# Nanobody substitutions against a VP1-like protein

The target was the parvovirus coat protein VP1-like protein from Bacillales, possibly a single domain of it.

Target sequence: MQRRRRAGKGLCYPGYNWCGPGCSGPWGPTNQVDSCCKKHDDCYKRFGPTKQCDEMLLNCLQSQINPRTKMGRDARLFYNVMRLRYDLR

Starting nanobody, numbered sequentially along the chain: QVQLQESGGGLVQAGGSLRLSCTTSGRTSRIHMISWFRQAPGEEREFVGAIFRVPGHTDYADSVKGRFTISRDNAKNTFYLQMNSLKTEDTAVYYCAATTYFFGRKEPRYDYWGQGTQVTVSS

The predicted pose of the binder on its target:
Amino acid sequence: MQRRRRAGKGLCYPGYNWCGPGCSGPWGPTNQVDSCCKKHDDCYKRFGPTKQCDEMLLNCLQSQINPRTKMGRDARLFYNVMRLRYDLR
Amino acid sequence: QVQLQESGGGLVQAGGSLRLSCTTSGRTSRIHMISWFRQAPGEEREFVGAIFRVPGHTDYADSVKGRFTISRDNAKNTFYLQMNSLKTEDTAVYYCAATTYFFGRKEPRYDYWGQGTQVTVSS
Repeated sequence: MQRRRRAGKGLCYPGYNWCGPGCSGPWGPTNQVDSCCKKHDDCYKRFGPTKQCDEMLLNCLQSQINPRTKMGRDARLFYNVMRLRYDLR
Repeated sequence: QVQLQESGGGLVQAGGSLRLSCTTSGRTSRIHMISWFRQAPGEEREFVGAIFRVPGHTDYADSVKGRFTISRDNAKNTFYLQMNSLKTEDTAVYYCAATTYFFGRKEPRYDYWGQGTQVTVSS
């Protein structure tokens, strides 16, 4: 039974184990887009929240964009989210 | 900078309903998730539920699931907490909080908080 949600638990975007606020596993990525998010989380863990880590995520997501699939539409969404932050940096 | 303001709190009888609002302003395009929390006197703040801004997926604490619904009105930059079948144990100050990052490492952080609105459920 969950007592409280405090600084110990994130929210994953539905269908993902690595994409979402505070979403960092522990399970393996569910698809190629989730793999992009995991690589980015691993990059942040190793190097901190650098612009280079964000650029890696943008490149990875861009290759997965596809309007015909849920994963591909999610890739567009995640790309746009990161792109906005990246451009402001 | 993002600013949040809750409203809609008040006194309601058990079994009743109440709708809270969380009005957002400032750089609201940076908001990726709105969460609702509550805190009763002498208790730690507890998670109630959350909504992703796009495409509006929601998640709820077990204690409120089926009774509470979170929604949004993009035109008004406002998020709502609809509380139905209220119980006396729902009495608390309710807070909304915004998360302005989407990609993180391990733990959620809630970057901006409203000042809270009191909900009192009488028997």

The structures here were predicted, and the binding outcomes were computed from them rather than measured.

## 1. K106T

With K106T in CDR3, the binder appeared to match the baseline, initially the starting design, in predicted binding. Lysine had grazed target loop residues G22 and S24, while threonine rested against S24. The long, charged side chain seemed dispensable, but the baseline stayed unchanged.

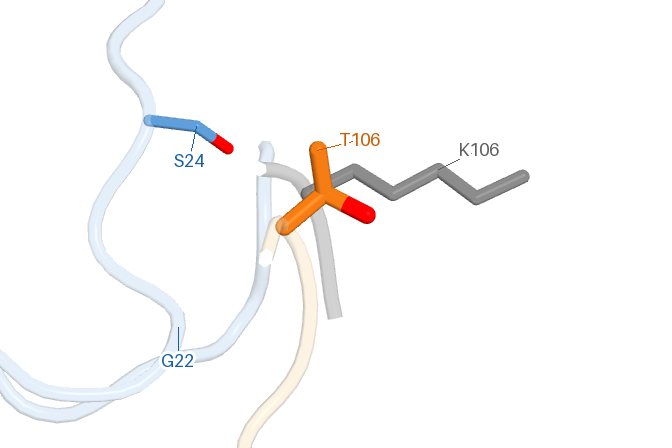
K106T near target G22 and S24, with the old side chain gray, the new one orange and target residues blue. Here and below, any dashes link polar atoms that lie close in one sampled model; the text goes by what most predictions agree on, which may be fewer bonds.

## 2. F52I

Applied to the baseline, F52I in CDR2 was predicted to be roughly binding-neutral. Phenylalanine had lain against target C12, Y13 and P21, whereas isoleucine met L11 and P21. One set of nonpolar contacts apparently replaced a comparable one, and F52 stayed.

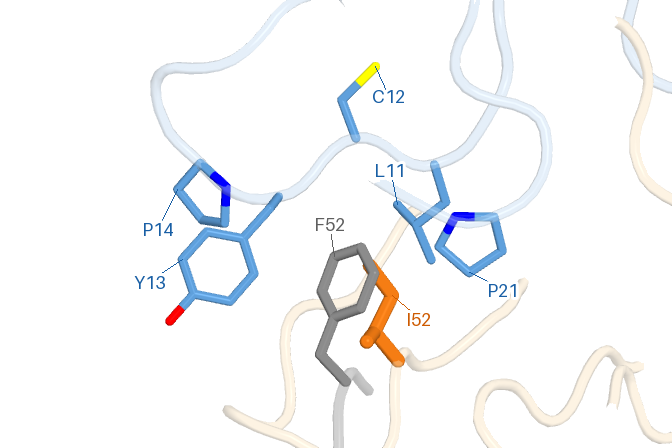
F52I with target L11, C12, Y13, P14 and P21.

## 3. F52M

The F52M mutant's predicted engagement with the target intensified greatly, and it became the baseline. Methionine kept phenylalanine's contacts with target Y13 and P21 and exchanged C12 for L11. The binder shifted, bringing framework F37 against target G8 and F47 against target K9, which also formed a salt bridge with binder D59. A flexible, unbranched side chain may have allowed a fit that neither phenylalanine nor isoleucine offered.

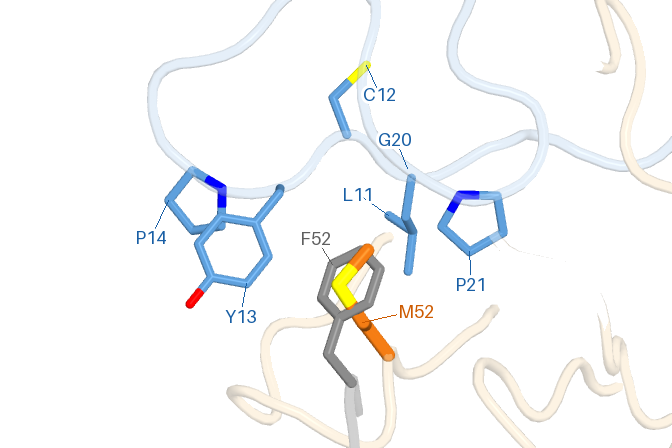
F52M with target L11 through P14, G20 and P21.

## 4. H57F

In the CDR2 mutant H57F, modelled recognition of the target was about equal to the baseline's. Both rings touched target P14, and phenylalanine also reached L11. Extra hydrophobic contact here seemed to add little, and the substitution was not kept.

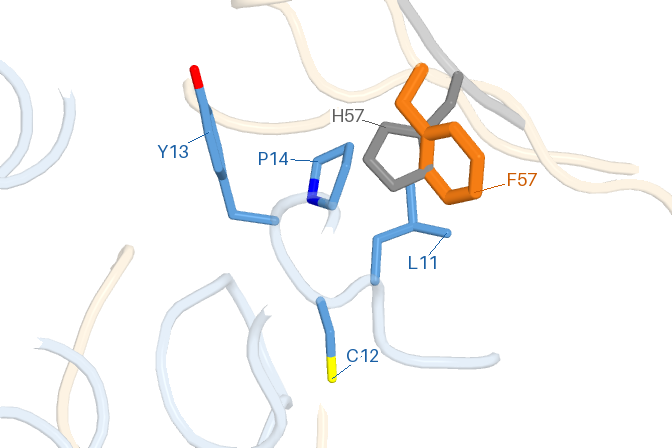
H57F with target L11, C12, Y13 and P14.

## 5. F103L

With F103L in CDR3, the binder fell far short of the baseline in predicted binding. Phenylalanine had nestled among target helix residues C37, L57, F78, V81 and M82. Leucine retained C37 and L57 and picked up H40 but lost the others, while binder F102 left target G20 and P21. Leucine was probably too small for this hydrophobic pocket.

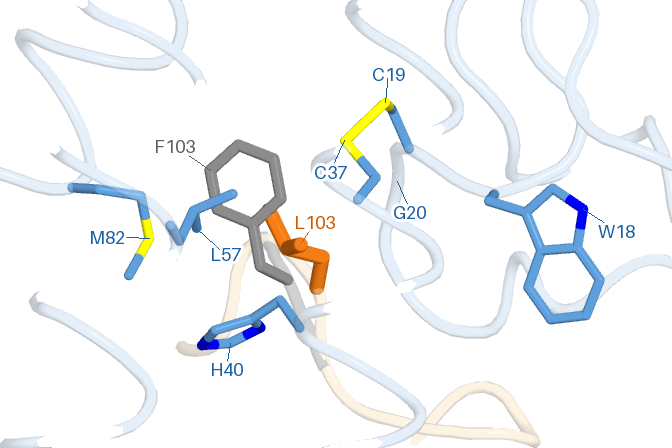
F103L with target residues including C37, H40, L57 and M82.

## 6. G104L

Introducing G104L into the baseline's CDR3 disfavored predicted binding. Glycine's backbone hydrogen bond to target D41 gave way to one between the leucine backbone and that of target G22. Binder P108 and Y110 also lost contact with target G22 and G8, respectively. The loop may have needed glycine's small size or backbone freedom.

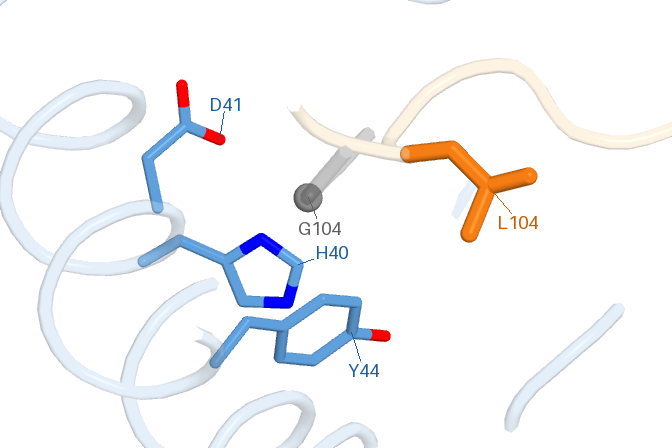
G104L with target H40, D41 and Y44.

## 7. H57N

The H57N mutant was predicted to engage the target more strongly, and the substitution joined F52M in the baseline. Asparagine preserved the contact with target P14 and added a hydrogen bond to the backbone of C12, while binder A50 met target L11. Since phenylalanine had made little difference here, a well-placed polar group probably mattered more than added surface.

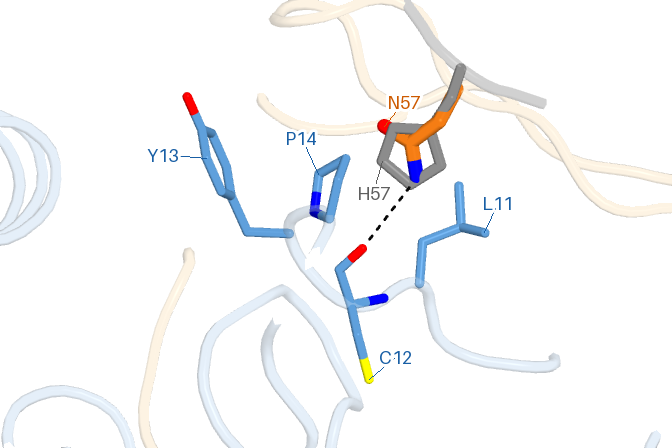
H57N with target L11, C12, Y13 and P14.

## 8. V54I

In the CDR2 mutant V54I, computed recognition stayed about level with the baseline. Valine and isoleucine each only brushed target Y13, so the extra carbon apparently found nothing to fill. Valine was retained.

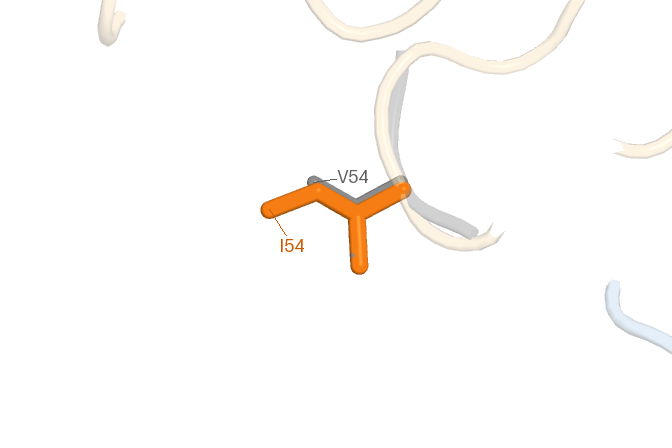
V54I, with no target residue close enough to be drawn.

## 9. M52Q

With M52Q in place, the binder was predicted to underperform the baseline by a wide margin. Methionine had fitted against target L11, C12, Y13 and P21. The mutant could not be placed reliably on the target, so its contacts were unknown. Glutamine is similar in length, suggesting that its polar amide was poorly suited to this largely nonpolar patch.

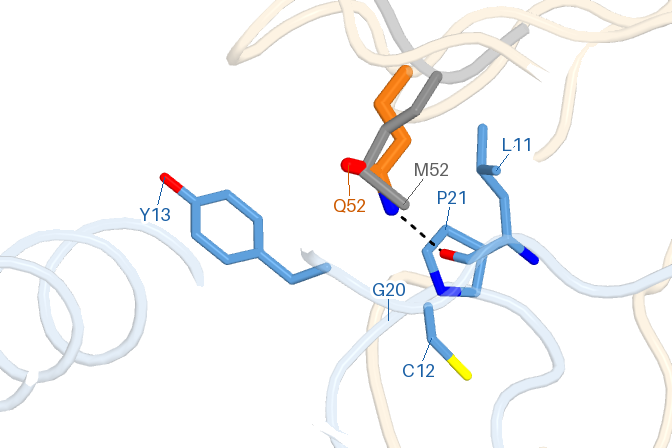
M52Q with target L11, C12, Y13, G20 and P21.

## 10. H32A

Applied to the baseline, H32A in CDR1 weakened predicted binding. Histidine had made only glancing contact with target V81. Alanine touched target P21 instead, and binder A50 parted from target L11. These small changes did not clearly explain the decline.

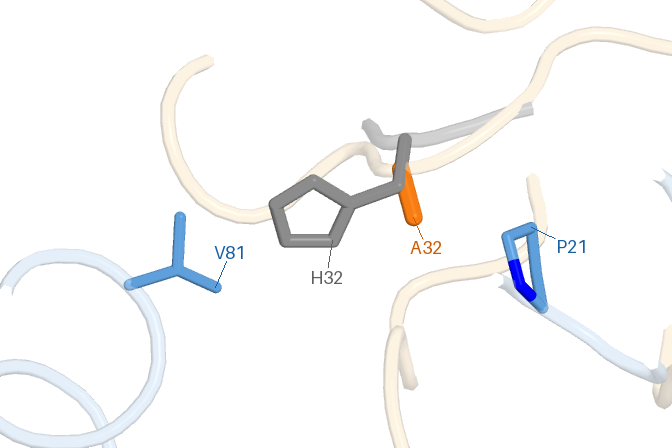
H32A with target P21 and V81.

## 11. I51W

Modelled engagement faded sharply in the CDR2 mutant I51W. Isoleucine had only skimmed target L11, and tryptophan found no stable target contact. The binder shifted, separating its F37, F47 and A50 from target G8, K9 and L11, respectively. The bulky ring may have acted indirectly, by distorting the nanobody's binding face.

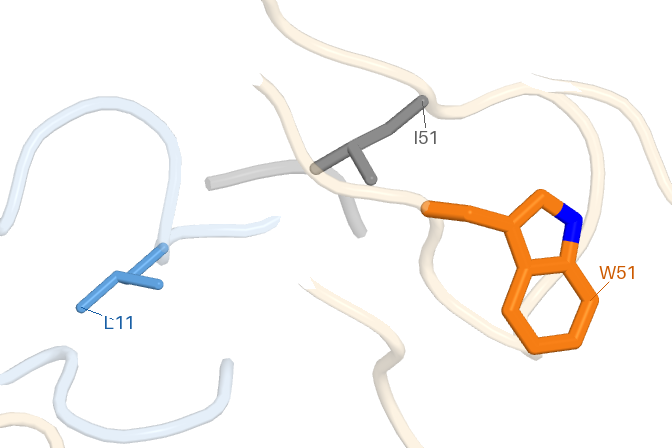
I51W with target L11.

## 12. M33R

In the CDR1 mutant M33R, predicted recognition was far poorer than in the baseline. Arginine kept methionine's contacts with target L11 and P21 and added hydrogen bonds to the backbones of K9 and P21. However, binder D59 lost its salt bridge to target K9, and binder A50 left target L11. The new bonds probably could not repay the cost of placing a positive charge on a nonpolar patch near a lysine.

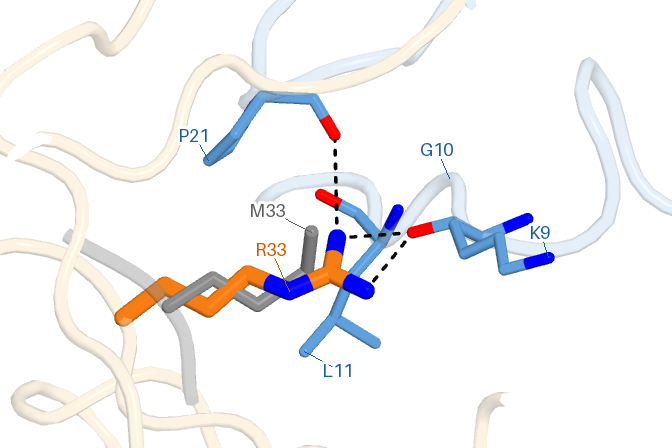
M33R with target K9, G10, L11 and P21.

## 13. F102M

Carrying F102M in CDR3, the binder trailed the baseline in computed binding. Phenylalanine had spanned target loop residues Y13, G20 and P21 and helix residues F78 and V81. Methionine lost Y13 and P21, suggesting that a broad aromatic ring bridged these surfaces better than a slender chain.

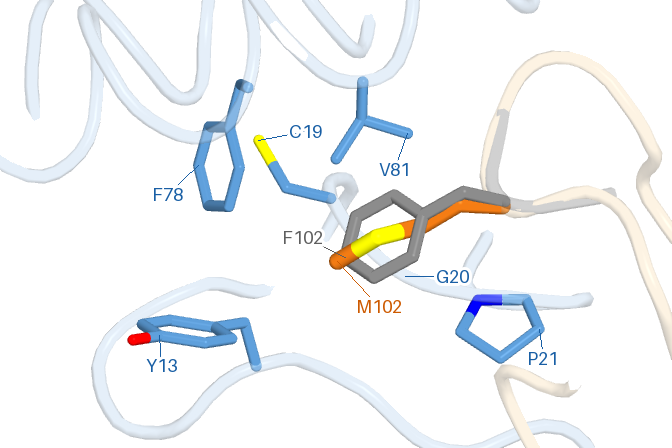
F102M with target Y13, C19, G20, P21, F78 and V81.

## 14. R105F

Added to the baseline, R105F in CDR3 favored predicted binding and was carried forward with F52M and H57N. Arginine had loosely skirted target G22, C23, S24, D41, Y44 and P49. Phenylalanine settled against Y44 and P49, and binder T100 gained a hydrogen bond to target R85. The tyrosine and proline rings likely suited an aromatic partner better than a flexible, charged one.

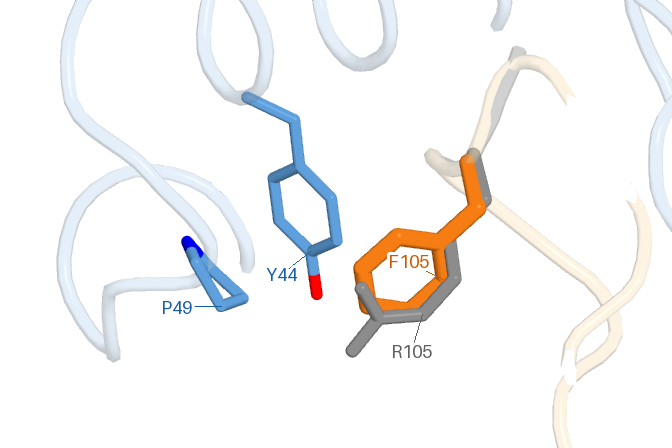
R105F with target Y44 and P49.

## 15. K106R

The K106R mutant's expected engagement remained about steady, and lysine was kept. Both residues touched target S24 and made a backbone hydrogen bond to it. Arginine also reached target W18 and K45 and formed a salt bridge with D42. Repulsion from the nearby positive charge of target K45 may have offset these additions.

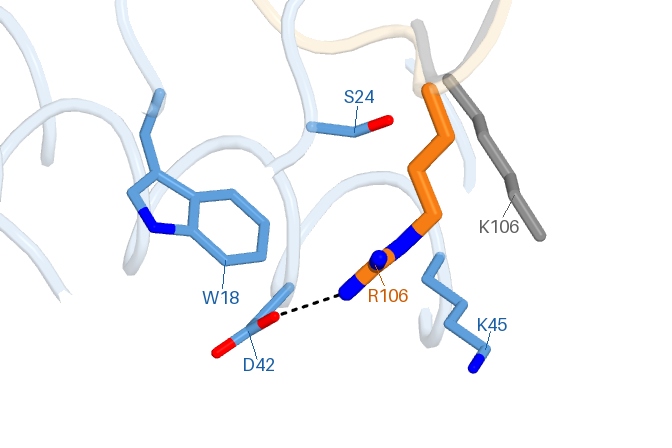
K106R with target W18, S24, D42 and K45.

## 16. P55A

In the CDR2 mutant P55A, predicted recognition was comparable to the baseline's. Alanine contacted target Y13 and P14 as proline had, although binder D59 lost its salt bridge to target K9. Neither the ring nor that bridge seemed essential, and the baseline stood.

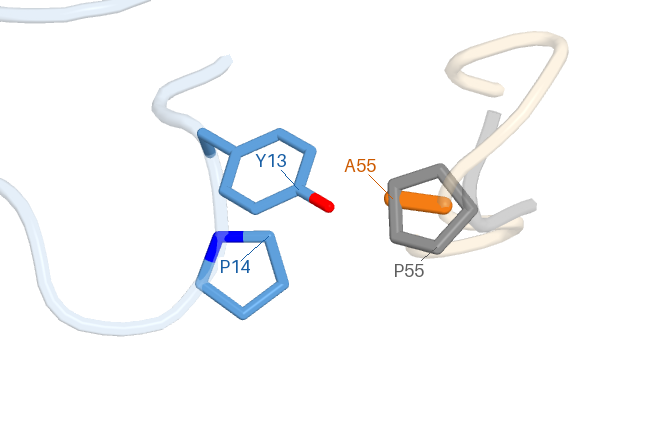
P55A with target Y13 and P14.

## The resulting design

The best design combined F52M, H57N and R105F, and it ranked far above the start in predicted binding, with a confidently modelled interface.

Final sequence: QVQLQESGGGLVQAGGSLRLSCTTSGRTSRIHMISWFRQAPGEEREFVGAIMRVPGNTDYADSVKGRFTISRDNAKNTFYLQMNSLKTEDTAVYYCAATTYFFGFKEPRYDYWGQGTQVTVSS

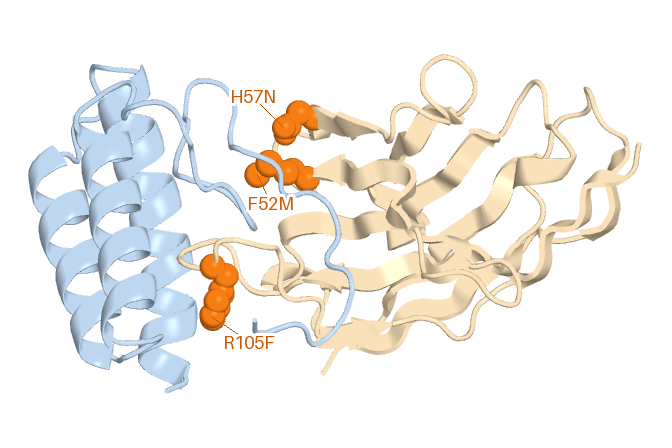
The final complex, with the target pale blue, the binder pale orange and the side chains changed by F52M, H57N and R105F as orange spheres.

## What this target wants from a binder

The predictions favored aromatic side chains in CDR3: F103 in the pocket between the target's helices, F102 bridging loop and helix, and F105 against target Y44 and P49. Between them, glycine suited binder position 104 better than leucine did.

Against the target's L11, Y13 and P21 patch, the models preferred flexible, nonpolar methionines at binder positions 33 and 52. Beside these, they favored an asparagine at 57 that could hydrogen-bond to the target backbone. Histidine also fared better than alanine at binder position 32, for unclear reasons, while positions 54, 55 and 106 tolerated the substitutions tried.

The predictions argued most strongly against a polar amide at binder position 52, a positive charge at 33, a bulky ring at 51 and a smaller side chain at 103. Extra hydrogen bonds or salt bridges alone did not ensure better predicted binding, particularly when they brought a positive charge near a target lysine.